Designing a nanobody against PqqD

How can a binder grip a surface that mixes exposed backbone, greasy side chains and charges? This site on coenzyme PQQ synthesis protein D (PqqD) from Actinomycetes spans strands, loops and helices, and any polar group buried there needs a partner to replace water. Every structure and binding verdict here comes from calculation, not experiment.

Target sequence: MVTFAARVILTETEHGTVLLDERTGRYWITNDTATTVLRSFAEGGTVLDAASALCESNPGLDMNDAERDVTALLDQLRHGGLVLS

Starting nanobody: QVQLQESGGGLVQPGGSLRLSCSASGSISSFIAMGWYRQALGKQRELVANIFSFGLKIYIDSVKGRFTISRDNAKNMVYLQMNSLKPEDTAVYFCNAGSQKGFITLLDDGYWGQGTQVTVSS

Folding the sequences together gives this model.
């Protein structure tokens, strides 16, 4: 289960998700792939749930590649301090 | 290798207005976001306003209703109209341009201008 830090505000837009870290005042913008993953995490989804969501929205993407993308994004979120553990 | 140049800063009385301009040496249409940040003496630089290439504008709470950000892609310009200025708005104001890279992009990880001083003093 992936949990965003309480100080992080997520706003979905038509062109990606904007993340604000209220402690630092820094902003991130995501692509469509990351928005799908972040939506799944916000709903309480696991890495596997998010990877399944990517495969459903991208015919031809296999589950191993989807898991790799989700894990890469999660690592970036952790390095940015945007998620707990 | 885009260069950004701010202008329009100055000394103004409380309640006054200033318009900041940011000129880019190249096309700004490829940047996902352009924005204004400010740094007051002895403090960390903070976001003031961002404008995304798709039109979304973001302001910090302290400037909402007083400041307006806009962009003119044809002229490679970004503007900050600052109305009802207060002494706490005193700072060096910096223009920033950010490009989207990969899954997630930190918006202030792009190009910076050199800054323009805004002083609001009675």
């Amino acid at each position: 289960m992936v949990t965003f830090a309480a100080r992080v505000i997520l706003t979905e837009t038509e062109h990606g998700t904007v993340l604000l870290d209220e402690r630092t005042g820094r902003y991130w913008i995501t692509n469509d792939t990351a928005t799908t993953v972040l939506r799944s995490f916000a709903e309480g989804g696991t890495v596997l749930d998010a990877a399944s969501a990517l495969c459903e929205s991208n015919p031809g993407l296999d589950m191993n590649d989807a898991e790799r993308d989700v894990t890469a994004l999660l690592d970036q979120l952790r390095h940015g301090g945007l998620v707990l553990s | 290798q885009v260069q950004l140049q701010e202008s329009g800063g100055g000394l103004v009385q409380p309640g006054g207005s200033l318009r900041l301009s940011c000129s880019a040496s190249g096309s700004i249409s490829s940047f996902i976001a352009m924005g204004w940040y400010r740094q007051a003496l002895g403090k960390q630089r903070e976001l003031v306003a961002n404008i995304f290439s798709f039109g979304l504008k973001i302001y910090i709470d302290s400037v909402k209703g007083r400041f307006t950000i806009s962009r003119d892609n044809a002229k490679n310009m970004v503007y900050l109209q600052m109305n009802s200025l207060k002494p706490e708005d005193t700072a060096v104001y910096f223009c920033n341009a950010g490009s989207q890279k990969g899954f997630i992009t930190l918006l202030d990880d792009g190009y910076w201008g050199q800054g323009t001083q805004v002083t609001v003093s009675s």

Residues are numbered sequentially along each chain, not by an antibody scheme. Every change is in the binder, and each mutant is built on, and compared with, the best design so far.

1. Problem: What does F103W, in the CDR3 loop, do?

Solution: Predicted affinity falls sharply. Like Phe103, tryptophan makes a backbone hydrogen bond with target Asn31 and rests against the target's helical Thr33, Asp69 and Leu73. It also reaches target Ala34, so the contacts do not explain the loss.

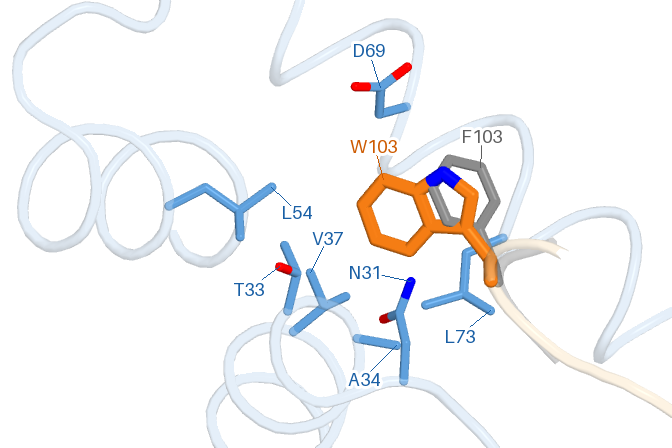
F103W near target Asn31, Thr33 and Leu73, with the old side chain gray, the new one orange and target residues blue. In every panel, a dashed line is a polar contact in that particular model; the text goes by what most predictions agree on, which may be fewer bonds.

2. Problem: How does F52P, in CDR2, fare?

Solution: The mutant is predicted to bind far worse. Phe52 covers target strand residues Val18 and Ile29, whereas the proline mutant has no reliable placement. Proline probably gives up that hydrophobic cover and may distort the loop.

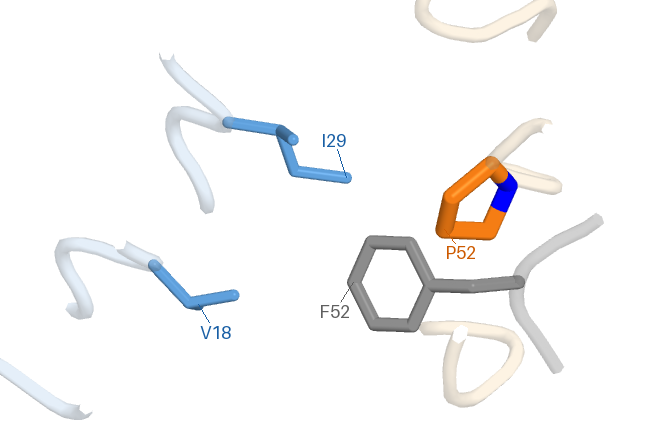
F52P beside target Val18 and Ile29.

3. Problem: What follows from F52M, F54Y and I58M, all in CDR2?

Solution: A large predicted loss. The original residues lie against target Val18 and Ile29 (Phe52), His15 (Phe54) and Tyr27 (Ile58). The mutant's position is uncertain. Flexible methionines may fit less snugly, but no single change can be blamed.

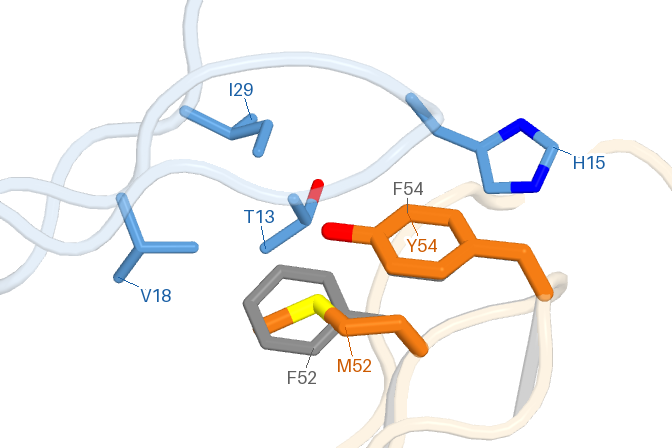
F54Y and F52M overlaid on the earlier pose, near target His15, Val18 and Ile29.

4. Problem: What is the effect of G102L in CDR3?

Solution: Predicted affinity drops steeply. The backbone of Gly102 hydrogen-bonds to target Asn31, and with leucine no dependable complex emerges. The loop may need glycine's small size or backbone freedom.

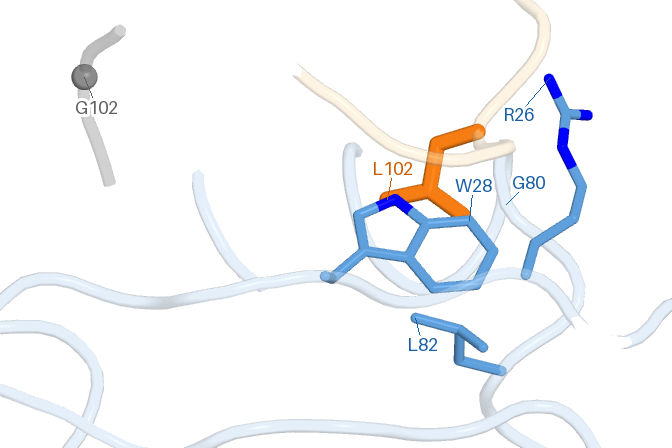
G102L overlaid on the earlier pose, with target Arg26, Trp28 and Leu82.

5. Problem: How does Q100N, in CDR3, compare?

Solution: It is predicted to bind much worse. Gln100 hydrogen-bonds to the backbone of target Thr30. Asparagine offers the same amide on a chain one carbon shorter and may fall short, although the mutant's pose is too uncertain to tell.

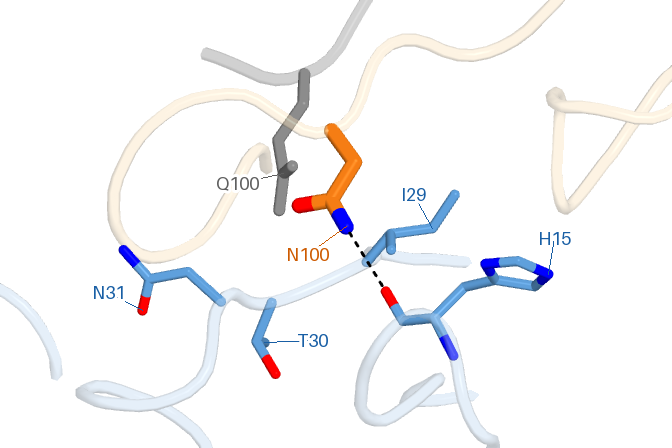
Q100N near target His15, Thr30 and Asn31.

6. Problem: What happens when CDR3 takes G102D, T105N and L106P?

Solution: The predicted loss is large, with no convincing pose. Before the changes, Gly102 bonds to target Asn31, Thr105 pairs backbones with target Ile29, and Leu106 leans on target Arg26 and Trp28. Proline could disrupt this strand-like pairing, but its effect is not isolated.

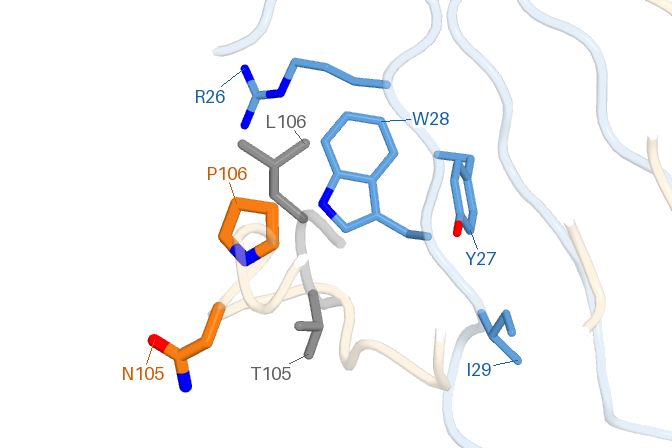
L106P and T105N beside target Arg26, Trp28 and Ile29.

7. Problem: What do F54Q in CDR2 and Q100S and L107V in CDR3 do?

Solution: Predicted affinity falls a long way. The changes remove a ring against target His15, an amide bonded to target Thr30, and a leucine covering target Tyr27 and Ile29. All three replacements are smaller and may leave gaps, but the mutant cannot be placed reliably.

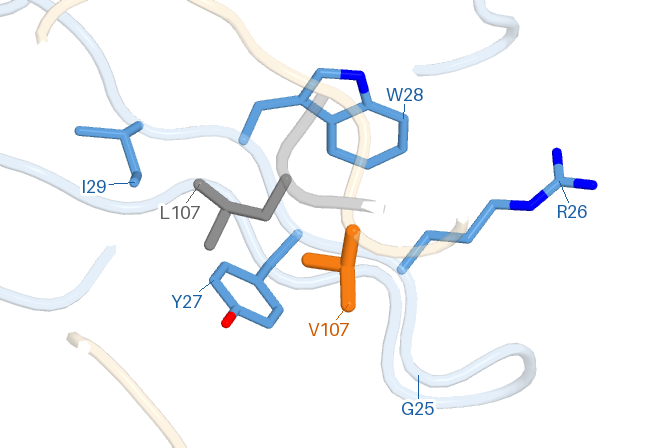
L107V near target Tyr27 and Ile29.

8. Problem: How do F54Y and L56A in CDR2 fare with D108N in CDR3?

Solution: This mutant is predicted to bind far worse. Phe54 meets target His15, Leu56 only grazes target Thr13 and Val18, and Asp108 forms a salt bridge with target Arg26. Neutral asparagine cannot keep that charge pairing, but with no trustworthy pose the cause stays open.

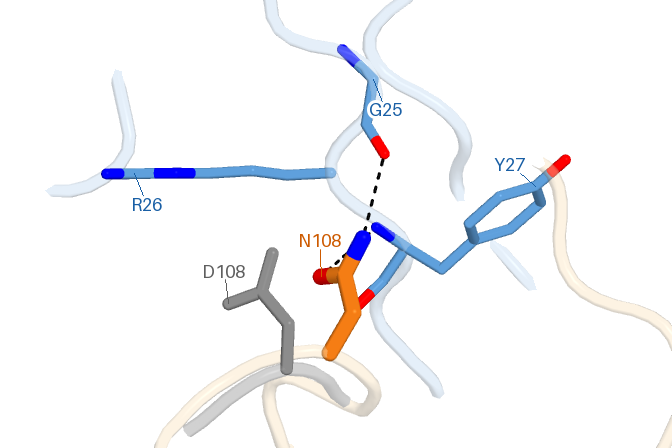
D108N near target Arg26 and Tyr27.

9. Problem: What does F54W, in CDR2, do?

Solution: Predicted affinity rises, and this becomes the best design so far. Tryptophan keeps phenylalanine's contact with target His15 and adds target Ile29, while binder Leu56 settles against target Thr13. The broader ring plausibly bridges the target's loop and strand.

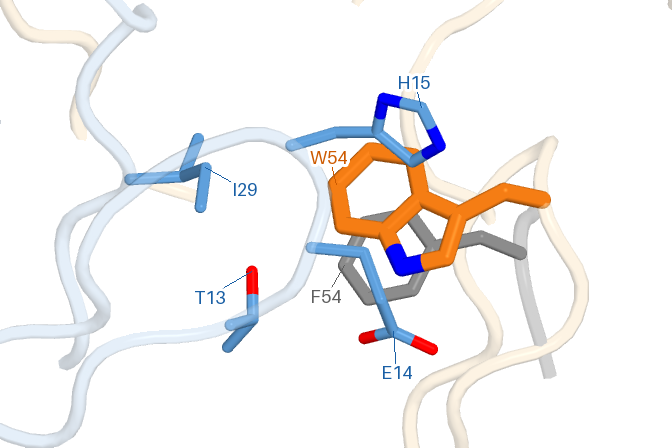
F54W near target Thr13, His15 and Ile29.

10. Problem: What comes of W54F in CDR2 with Q100R and F103W in CDR3?

Solution: A predicted gain, so this mutant is carried forward. Gln100 had only brushed the target in the previous design, but the long Arg100 hydrogen-bonds to the backbones of target His15 and Thr30. Trp103 keeps phenylalanine's contacts and adds packing against target Asn31, Ala34 and Leu54. The restored binder Phe54 still touches target His15 and Ile29, though binder Leu56 leaves target Thr13. Since F103W alone loses heavily, its value seems to depend on its neighbors, and no one change earns the credit.

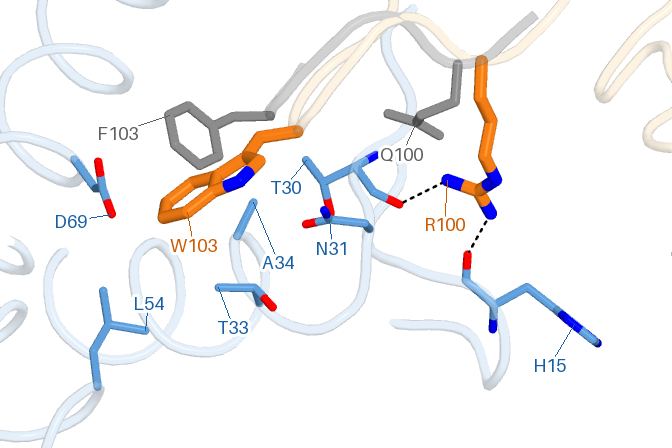
F103W and Q100R near target His15, Thr30, Ala34 and Leu54.

11. Problem: How does CDR3 respond to R100V, G102S and I104V?

Solution: Predicted affinity plunges, and the pose becomes uncertain. Valine cannot make Arg100's side-chain hydrogen bonds, and Val104 offers less bulk where isoleucine nestles among target Trp28, Thr30, Leu73 and Gln76. Gly102, by now only skimming target Asn31, may matter for loop shape. Any of the three could contribute.

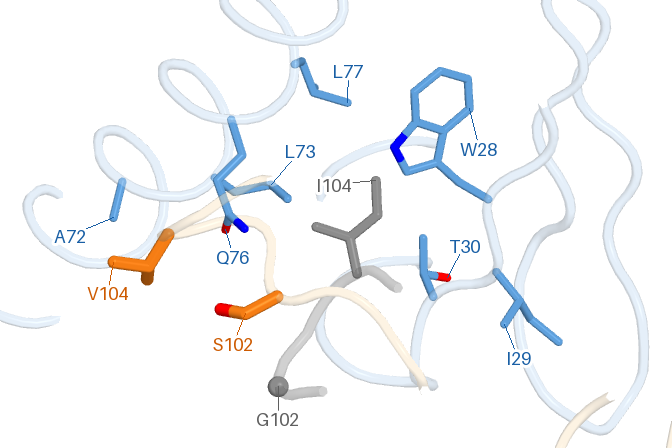
I104V and G102S overlaid on the earlier pose, near target Trp28, Leu73 and Gln76.

12. Problem: What about R100L, I104L and L106R in CDR3?

Solution: The mutant is predicted to bind worse. Leu100 touches target Ile29, Thr30 and Asn31 but lacks arginine's hydrogen bonds. Leu104 trades target Thr30 for Leu77. Arg106 stays against target Trp28 yet brings positive charge close to target Arg26, whose salt bridge with binder Asp108 disappears. Repulsion and lost hydrogen bonds are plausible causes, not separated here.

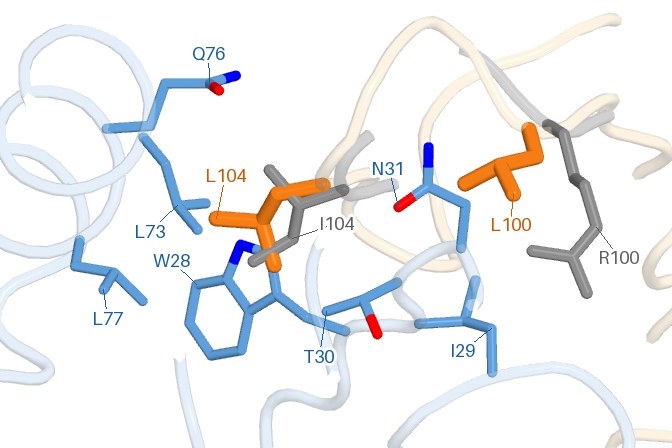
I104L and R100L near target Trp28, Thr30 and Leu77.

13. Problem: What is the effect of F54L in CDR2?

Solution: A large predicted loss follows. Phe54 lies against target His15 and Ile29, while the leucine mutant finds no secure placement. Greasiness alone seems insufficient, and a flat ring probably suits the histidine better.

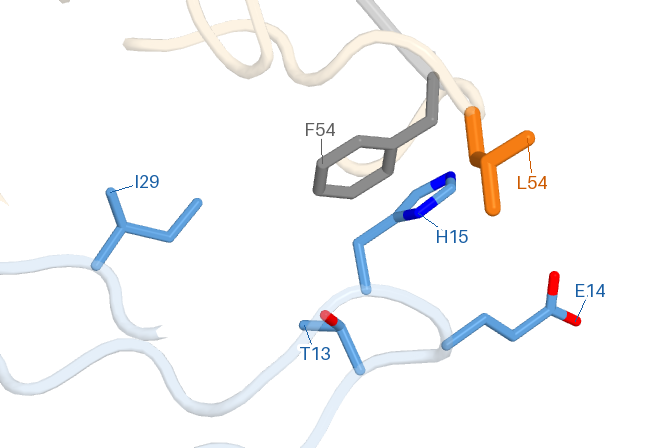
F54L near target His15 and Ile29.

14. Problem: How does F54Y in CDR2 combine with L106I and L107A in CDR3?

Solution: Predicted affinity falls sharply. The binder shifts, and Tyr54 meets target Thr11, Thr13 and Val18 instead of His15 and Ile29. Ile106 keeps target Trp28 but loses Arg26. Ala107 still touches target Tyr27 but loses the backbone bond to it, and binder Leu47 and Ile58 leave that tyrosine too. New contacts from binder Ile32 and Ala33 apparently cannot compensate.

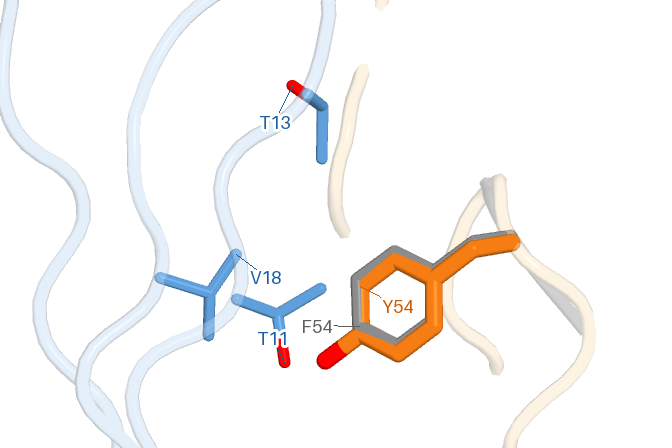
F54Y near target Thr11, Thr13 and Val18, with the old binder overlaid on the new pose.

15. Problem: What does G98V, near the start of CDR3, do?

Solution: The mutant is predicted to bind far better and becomes the best design so far. Neither glycine nor valine touches the target steadily, and binder Phe54 even loses target Ile29, so contacts do not explain the gain. Branched valine may stiffen the loop in a useful shape.

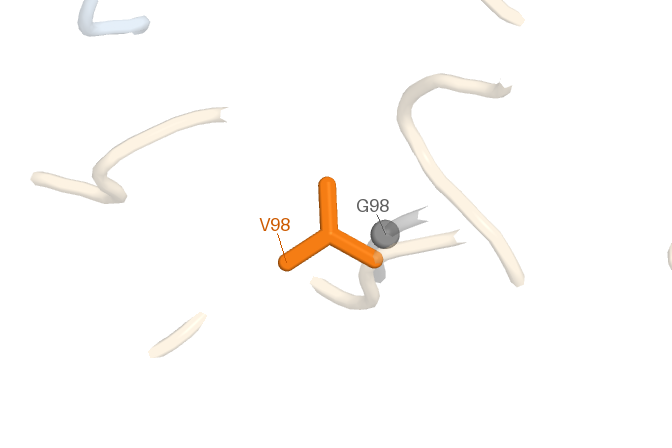
G98V, with no target residue close enough to be drawn.

16. Problem: What results from F54L in CDR2 with L107M and D108V in CDR3?

Solution: Predicted affinity drops heavily, leaving no credible pose. The mutant gives up the ring against target His15, the leucine on target Tyr27 and Ile29, and the charge paired with target Arg26. F54L alone is already costly in mutant 13, so the other changes cannot be judged.

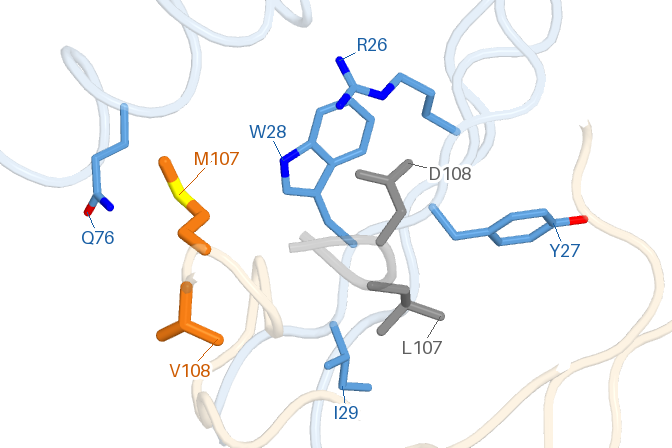
L107M and D108V overlaid on the earlier pose, near target Arg26, Tyr27 and Ile29.

17. Problem: How does L106Q, in CDR3, fare?

Solution: Predicted affinity is essentially unchanged, and Leu106 stays. Glutamine keeps the contact with target Trp28 but loses Arg26. Binder Asp108 loses its salt bridge, and binder Phe54 replaces Leu107 against target Ile29. That salt bridge therefore seems dispensable here.

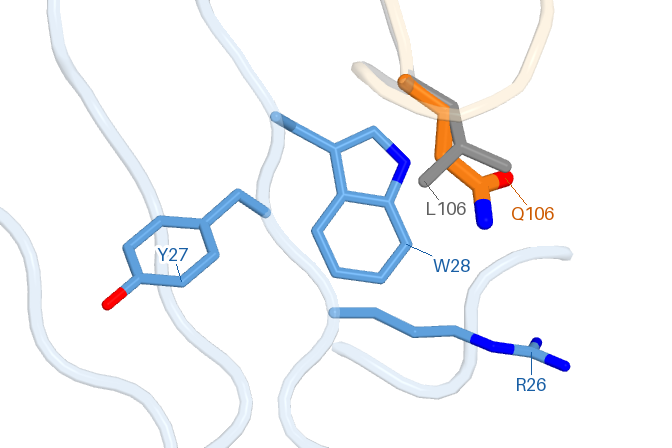
L106Q beside target Arg26 and Trp28.

The best design overall is mutant 15, which carries G98V, Q100R and F103W. It is predicted to bind far better than the start, with a confidently modelled interface.

Final sequence: QVQLQESGGGLVQPGGSLRLSCSASGSISSFIAMGWYRQALGKQRELVANIFSFGLKIYIDSVKGRFTISRDNAKNMVYLQMNSLKPEDTAVYFCNAVSRKGWITLLDDGYWGQGTQVTVSS

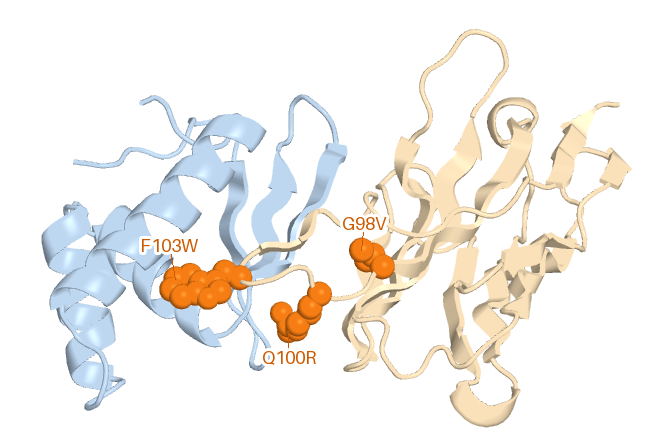
The final complex, with the target pale blue, the binder pale orange and side chains that differ from the start as orange spheres.

What does this target want? The predictions favor a CDR3 whose residues 103, 105 and 107 pair backbones with target Asn31, Ile29 and Tyr27. Hydrophobic side chains surround this pairing: binder Trp103 and Ile104 face the helices, while binder Ile32, Leu47, Phe52, Ile58 and Leu107 cover the strands. Binder position 54 does best with phenylalanine or tryptophan against target His15, and position 100 with a long hydrogen-bond donor. Trp103 is favored only alongside Arg100, and Val98 helps without steady contact. Position 106 accepts leucine or glutamine.

The predictions argue against binder proline at 52, leucine at 54 or 102, and asparagine at 100. Tyrosine at 54 and positive charge near target Arg26 are also suspect, though both appear only in combined changes.